Designing a minibinder against Cas2

Cas2 is a CRISPR-associated endoribonuclease that helps microbes add spacers to their CRISPR arrays. The site considered here comprises an exposed strand and the helices and loops around it.

Target sequence: MRVIVFFDLPVITPENRHNYSVFRKYLIKSGFIMQQKSVYSKLVLNLTNRDSIVKSIEKNKPPEGLVEVLTVTEKQYAKMEIIIGESKTEYLNTDERLVVL

Starting binder sequence: SPTIFLVLDAPGDVAGLAAEFRSKMTTLRRNLEREGRLSPETEARLQRAERRFEEIIEELRREEQ

Predicted starting complex, target first:
């Protein structure tokens, strides 16, 4: 199964942009892969592993914005990757475009 | 926490996923409005999330056939 994180965070103030960067770095450090801007995914093996990841995300979420965590089957993920993965090349090559200080 | 945090589980069918999302969004809007936290900026975030989710559902529904 896959855990997919969608987020929509404020980026107006320097503090907003810092919190964005911290959350993105947390996801990467936790083994998530960027699919596109503000869309990250991780392969999980079972519901216990998924519940642990969801609890970790909740504990590390930024102070403002929207964070959505969706669990899908691998079959569903393969179909969604066509939609969510079409722009990932630009984001995977440089994440500096996602951080404005 | 002012962060809106949603957890969604995709069961074995797309109708169940769509129903869960819509139910959670309805409850979320009601709670935010009651708490005075449904600003135009927050509403715009919710609308973007709904639009993306509808695209996901449409693709999953097409592939189930």
């Amino acid at each position: 199964m896959r855990v997919i994180v969608f987020f929509d965070l404020p980026v107006i103030t320097p503090e907003n942009r810092h919190n964005y960067s911290v959350f993105r770095k947390y996801l990467i450090k936790s083994g998530f892969i960027m699919q596109q801007k503000s869309v990250y995914s991780k392969l999980v093996l079972n519901l216990t592993n998924r519940d642990s990841i969801v609890k970790s995300i909740e504990k590390n979420k930024p102070p403002e914005g929207l964070v959505e965590v969706l669990t899908v089957t691998e079959k569903q993920y393969a179909k969604m990757e066509i939609i969510i993965g079409e722009s990932k090349t630009e984001y995977l090559n440089t994440d500096e475009r996602l951080v404005v200080l | 926490s002012p962060t809106i945090f949603l957890v969604l589980d995709a069961p074995g069918d797309v109708a169940g996923l769509a129903a869960e999302f819509r139910s959670k969004m309805t409850t979320l809007r009601r709670n935010l409005e009651r708490e005075g936290r449904l600003s135009p900026e927050t509403e715009a975030r919710l609308q973007r999330a709904e639009r993306r989710f509808e695209e996901i559902i449409e693709e999953l529904r097409r592939e189930e056939q």

The 65-residue binder lays its own strand along target residues G65 to T71, while its second helix reaches target F6, D8 and K79 to I83. All structures and outcomes here are computed predictions, not measurements. Each round alters the working design, the best binder so far, and substitutions are carried forward only when they improve it.

1. Carrying L6Y + I56P, the binder is predicted to interact far more weakly with the target than the starting design does. No reliable pose emerges. Binder L6 had rested against target L66 and E68, and I56 against target F6 and M80. Tyrosine may crowd the strand or proline may break the helix, but the effects cannot be separated.

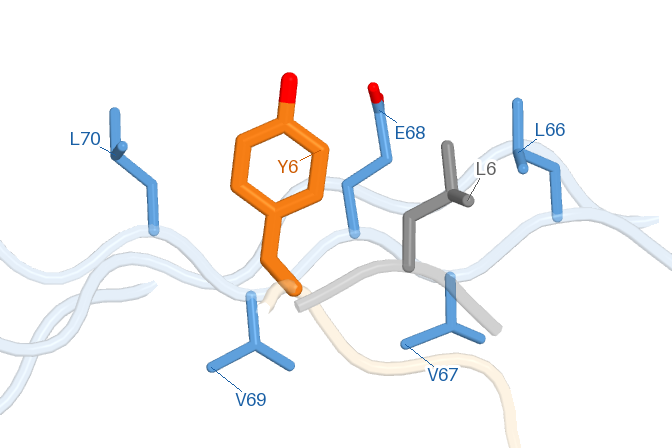
L6Y overlaid on the earlier pose near target L66 to L70, with the old side chain gray, the new one orange and target residues blue. Here and below, any dashes link polar atoms that lie close in one sampled model; the text counts only contacts that most of the models share.

2. With L6F + R45E in place, the target is predicted to be engaged far worse. The model cannot place the binder reliably. Binder R45 had formed a salt bridge with target D8, which glutamate would repel, although a bulky ring at position 6 could also be responsible.

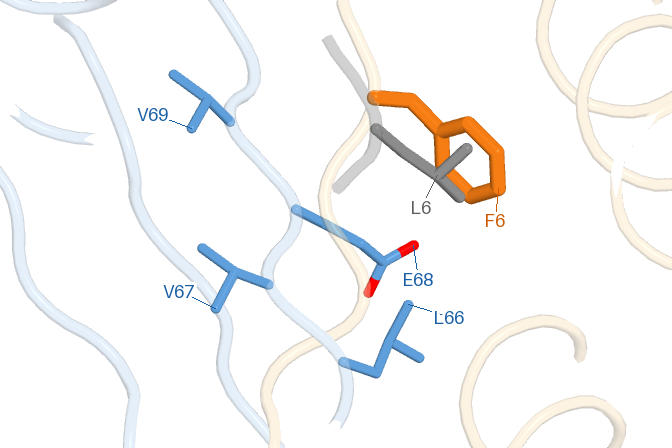
L6F overlaid on the earlier pose near target L66 to V69.

3. P11R, compared with the working design, produces much tighter predicted binding and is carried forward. In the loop after the binder's strand, proline only grazed target Q76, whereas arginine lies against target M1, T71, V72 and T73. Its reach probably extends the interface enough to outweigh several losses, including the salt bridge from binder D9 to target R50.

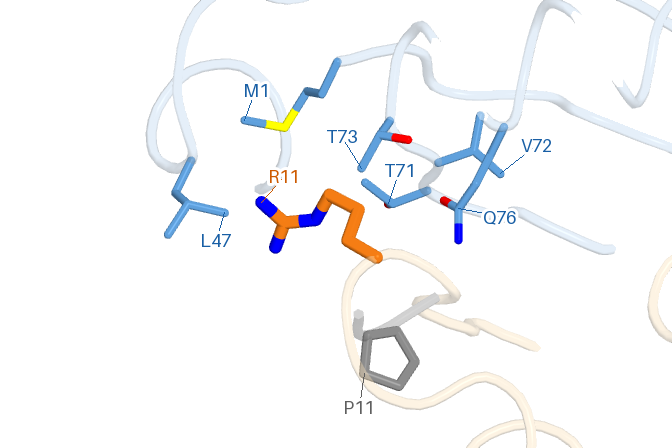
P11R with target M1, T71, V72, T73 and Q76.

4. For predicted binding, I4H + D9I is very harmful. Binder I4 had leaned on target L66, and D9 on target T71, but the variant has no dependable pose. Histidine may be a poorer partner for leucine, though either strand substitution could be at fault.

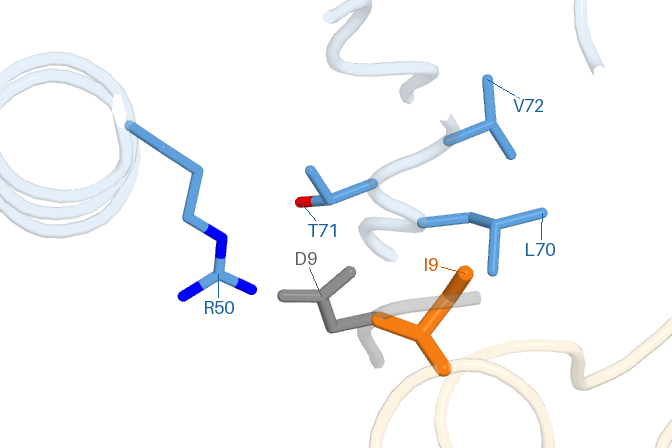
D9I with target R50, L70, T71 and V72.

5. Carrying R52A, the binder forms a much weaker predicted interaction. The helix arginine had lain against target F6. Alanine touches target L101 instead, and binder D9 loses target T71. This single substitution suggests that the long side chain matters as cover for the aromatic ring.

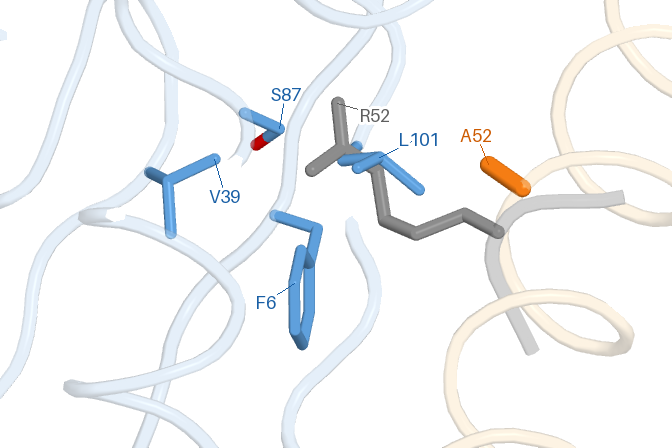
R52A with target F6, V39, S87 and L101.

6. With F5A + E63A in place, predicted engagement is worse. Binder F5 had nestled among target I57, E58, K61, V67 and V69, while alanine only brushes K61 and V67. Position 63 still touches target K79, so the emptied, largely hydrophobic patch is the likelier cause, although removing a negative charge near that lysine may contribute.

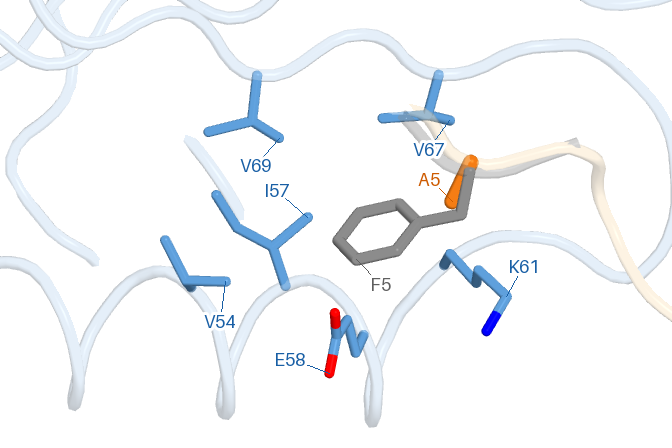
F5A with target V54, I57, E58, K61, V67 and V69.

7. I4K + D9E + E55G produces far looser modelled binding. No convincing pose remains. Lysine puts a charge where binder I4 met target L66, glutamate lengthens the side chain beside target T71, and glycine may loosen the helix near target I83. None can be singled out.

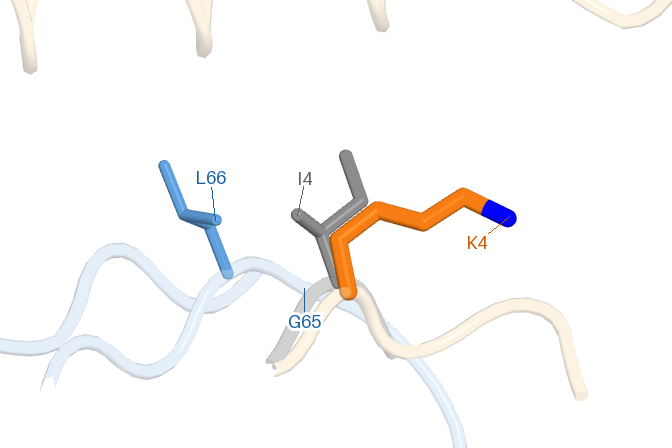
I4K with target G65 and L66.

8. For binding, D9N + A10H + E63Q is predicted to be highly detrimental. The binder's placement becomes uncertain. Its A10 backbone had hydrogen-bonded to target T71 and Q76, and histidine may be too large there. The substitutions facing target T71 and K79, at positions 9 and 63, leave the cause open.

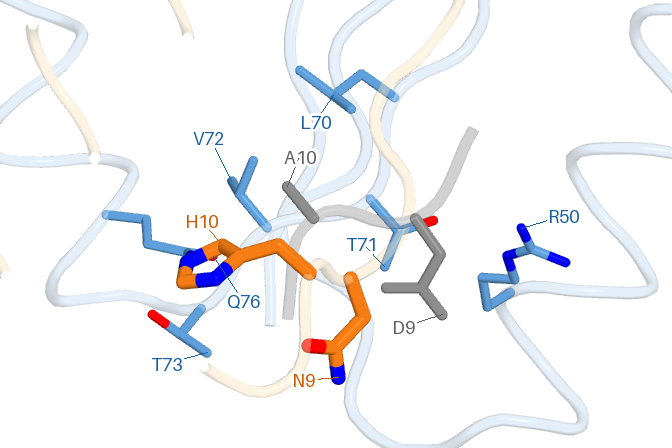
A10H + D9N overlaid on the earlier pose near target R50, L70 to T73 and Q76.

9. Carrying L8I + I56N + E59L, the binder is expected to interact more weakly than the working design. Binder I8 keeps the backbone bonds to target V69 and T71 and adds contact with E68 and L70, while L59 still meets target I83. Position 56, however, trades target F6, L70, M80 and I83 for L101 alone. A polar asparagine withdrawing from this nonpolar cluster is the most plausible explanation.

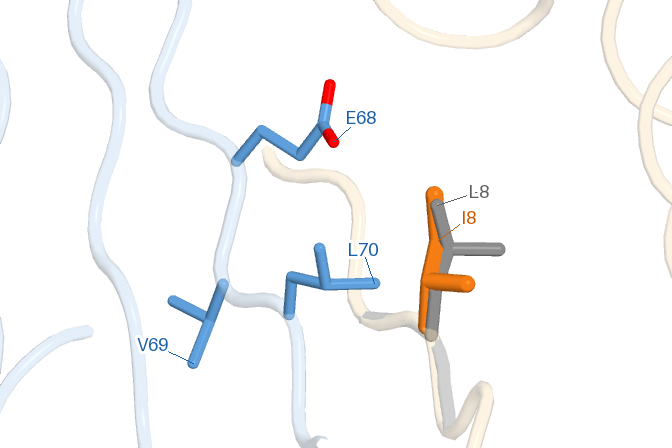
L8I with target E68, V69 and L70.

10. With S1V + V7Y in place, the target is engaged far worse in the prediction. Binder position 1 hardly touches the target either way. Tyrosine retains valine's contact with target V54, adds V69 and hydrogen-bonds to R50, and binder D9 regains its salt bridge. However, binder R11 now sits near the like-charged target R50, and binder T3 loses contact with target G65 to V67. The ring may gain its contacts by unsettling its neighbors.

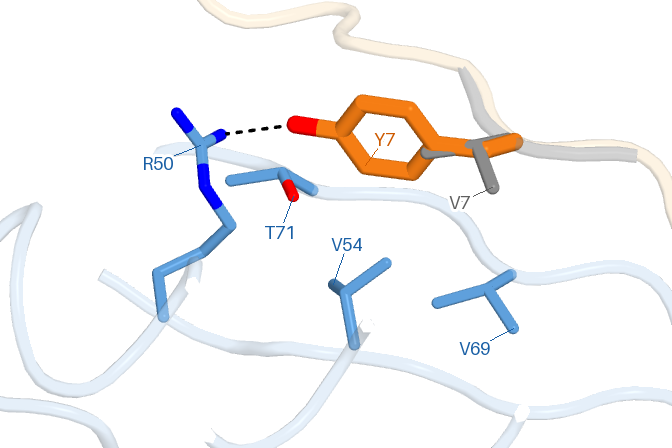
V7Y with target R50, V54, V69 and T71.

11. T3S + E63Q produces tighter predicted binding, and both substitutions join the working design. Serine touches fewer target residues than threonine did, but it hydrogen-bonds to K61 and keeps the bond to the P62 backbone. Binder P2 gains a backbone bond to target G65, and binder F5 reaches target V54. Glutamine retains the contact with target K79. The smaller serine may let the strand settle better, though neither substitution is tested alone.

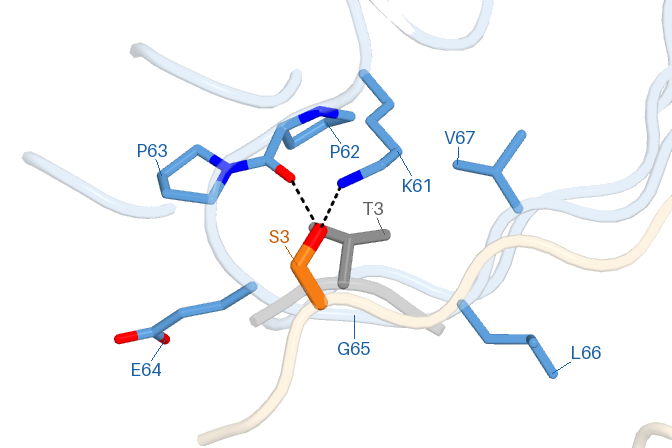
T3S with target K61 to V67.

12. For predicted binding, F5R + Q63H is strongly unfavorable. The model finds no trustworthy pose. Arginine would bring a positive charge among target V54, I57, V67 and V69, close to K61. That mismatch is a likelier cause than histidine beside target K79, but this remains an inference.

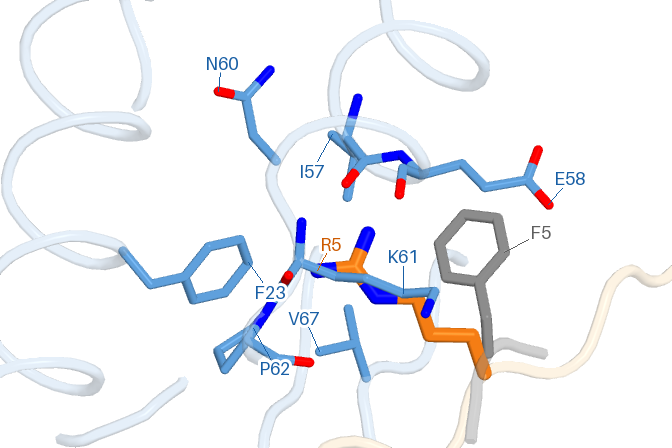
F5R overlaid on the earlier pose near target I57, E58, K61 and V67.

13. Carrying L8F + D13G + E55R, the binder forms a stronger predicted interaction and becomes the working design. Binder F8 keeps the same backbone bonds to target V69 and T71, G13 makes no lasting contact, and R55 only skims target I83. The unchanged binder F53 newly meets target F6 and E68, while binder A10 loses target L70. The benefit may be indirect, since contacts at the substituted positions do not explain it.

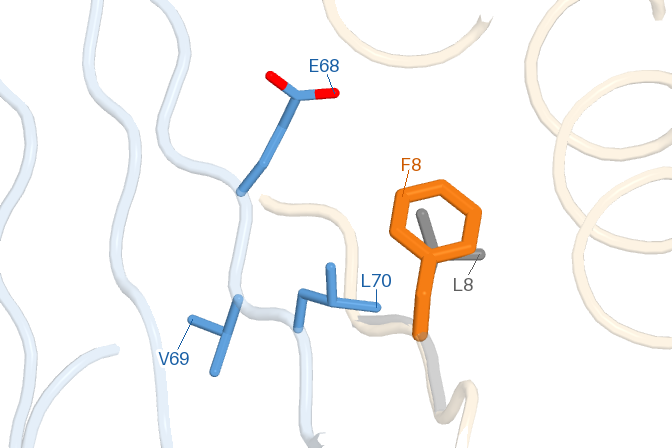
L8F with target E68, V69 and L70.

14. With F5P + R45E in place, modelled engagement is far worse. No reliable pose is found. Proline removes the binder ring that covered target V54, I57, V67 and V69, and it suits a strand poorly. Glutamate also reverses the charge facing target D8, so either could account for the loss.

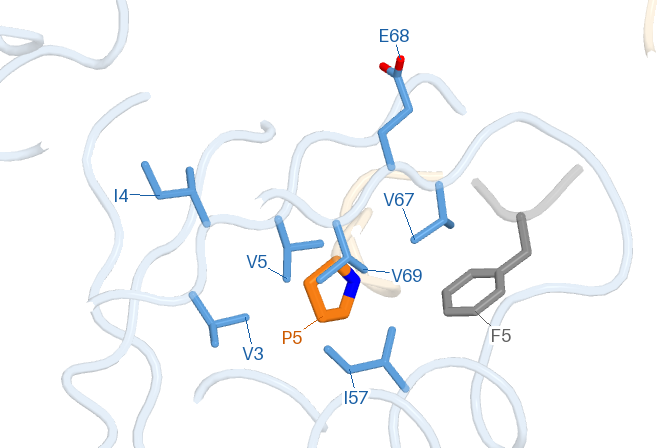
F5P overlaid on the earlier pose near target I57 and V67 to V69.

15. F8V, compared with the working design, produces roughly equivalent predicted binding, so F8 stays. Valine preserves the backbone bonds to target V69 and T71 and also touches L70. This binder position apparently needs no aromatic ring, which cautions against crediting phenylalanine for the gain in round 13.

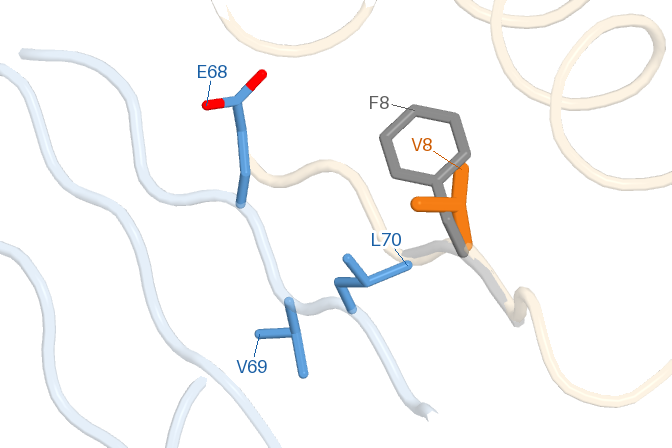
F8V with target E68, V69 and L70.

16. For binding, F5P + Q63E is predicted to be very damaging. The binder shifts, and P5 makes no persistent target contact. Binder P2 and S3 lose their hydrogen bonds to target G65 and K61, while E63 leaves target K79 and just grazes Q76. Earlier working designs carried E63, so proline in the strand is the stronger suspect.

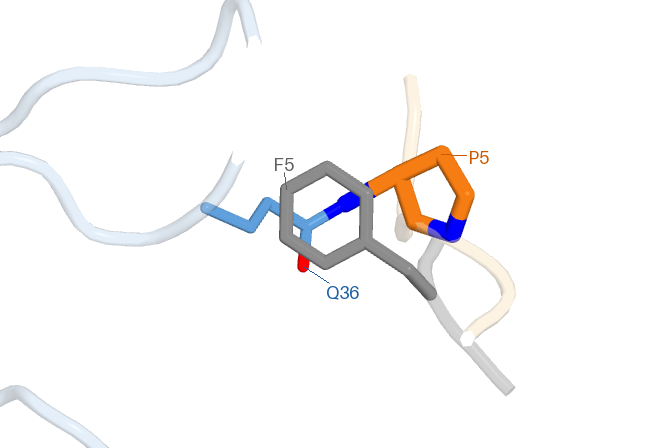
F5P near target Q36, with the old binder overlaid on the new pose.

The best design comes from round 13. It carries T3S + L8F + P11R + D13G + E55R + E63Q and is predicted to bind far better than the starting design, with a confidently modelled interface.

Final binder sequence: SPSIFLVFDARGGVAGLAAEFRSKMTTLRRNLEREGRLSPETEARLQRAERRFERIIEELRRQEQ

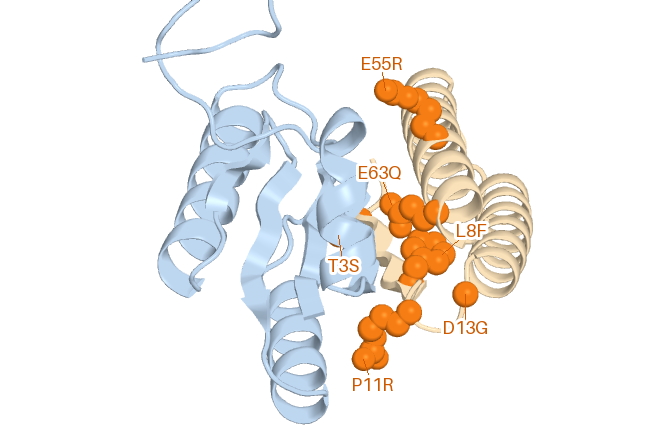
The final complex, with the target pale blue, the binder pale orange and side chains that differ from the start as orange spheres.

Against Cas2, the predictions favor a binder strand paired through its backbone with target G65, V67, V69 and T71. Along it they favor a small hydrogen-bonding residue at position 3 for target K61, aliphatic residues at 4 and 6 for target L66, phenylalanine at 5 for the patch around target I57, and a compact valine at 7. Position 8 accepts either phenylalanine or valine. Arginine at 11, reaching target M1 and T71 to T73, gives the clearest single gain.

On the binder's helix, the predictions favor keeping R45 and R48 beside target D8, a long arginine at 52 against target F6, and a hydrophobic residue at 56 for target F6, M80 and I83. They argue against shortening position 52. With less certainty, because these substitutions came in combinations, they also disfavor proline in the strand or helix, small or charged residues at 5, rings at 6 or 7, polar residues at 4 or 56, and a negative charge facing target D8.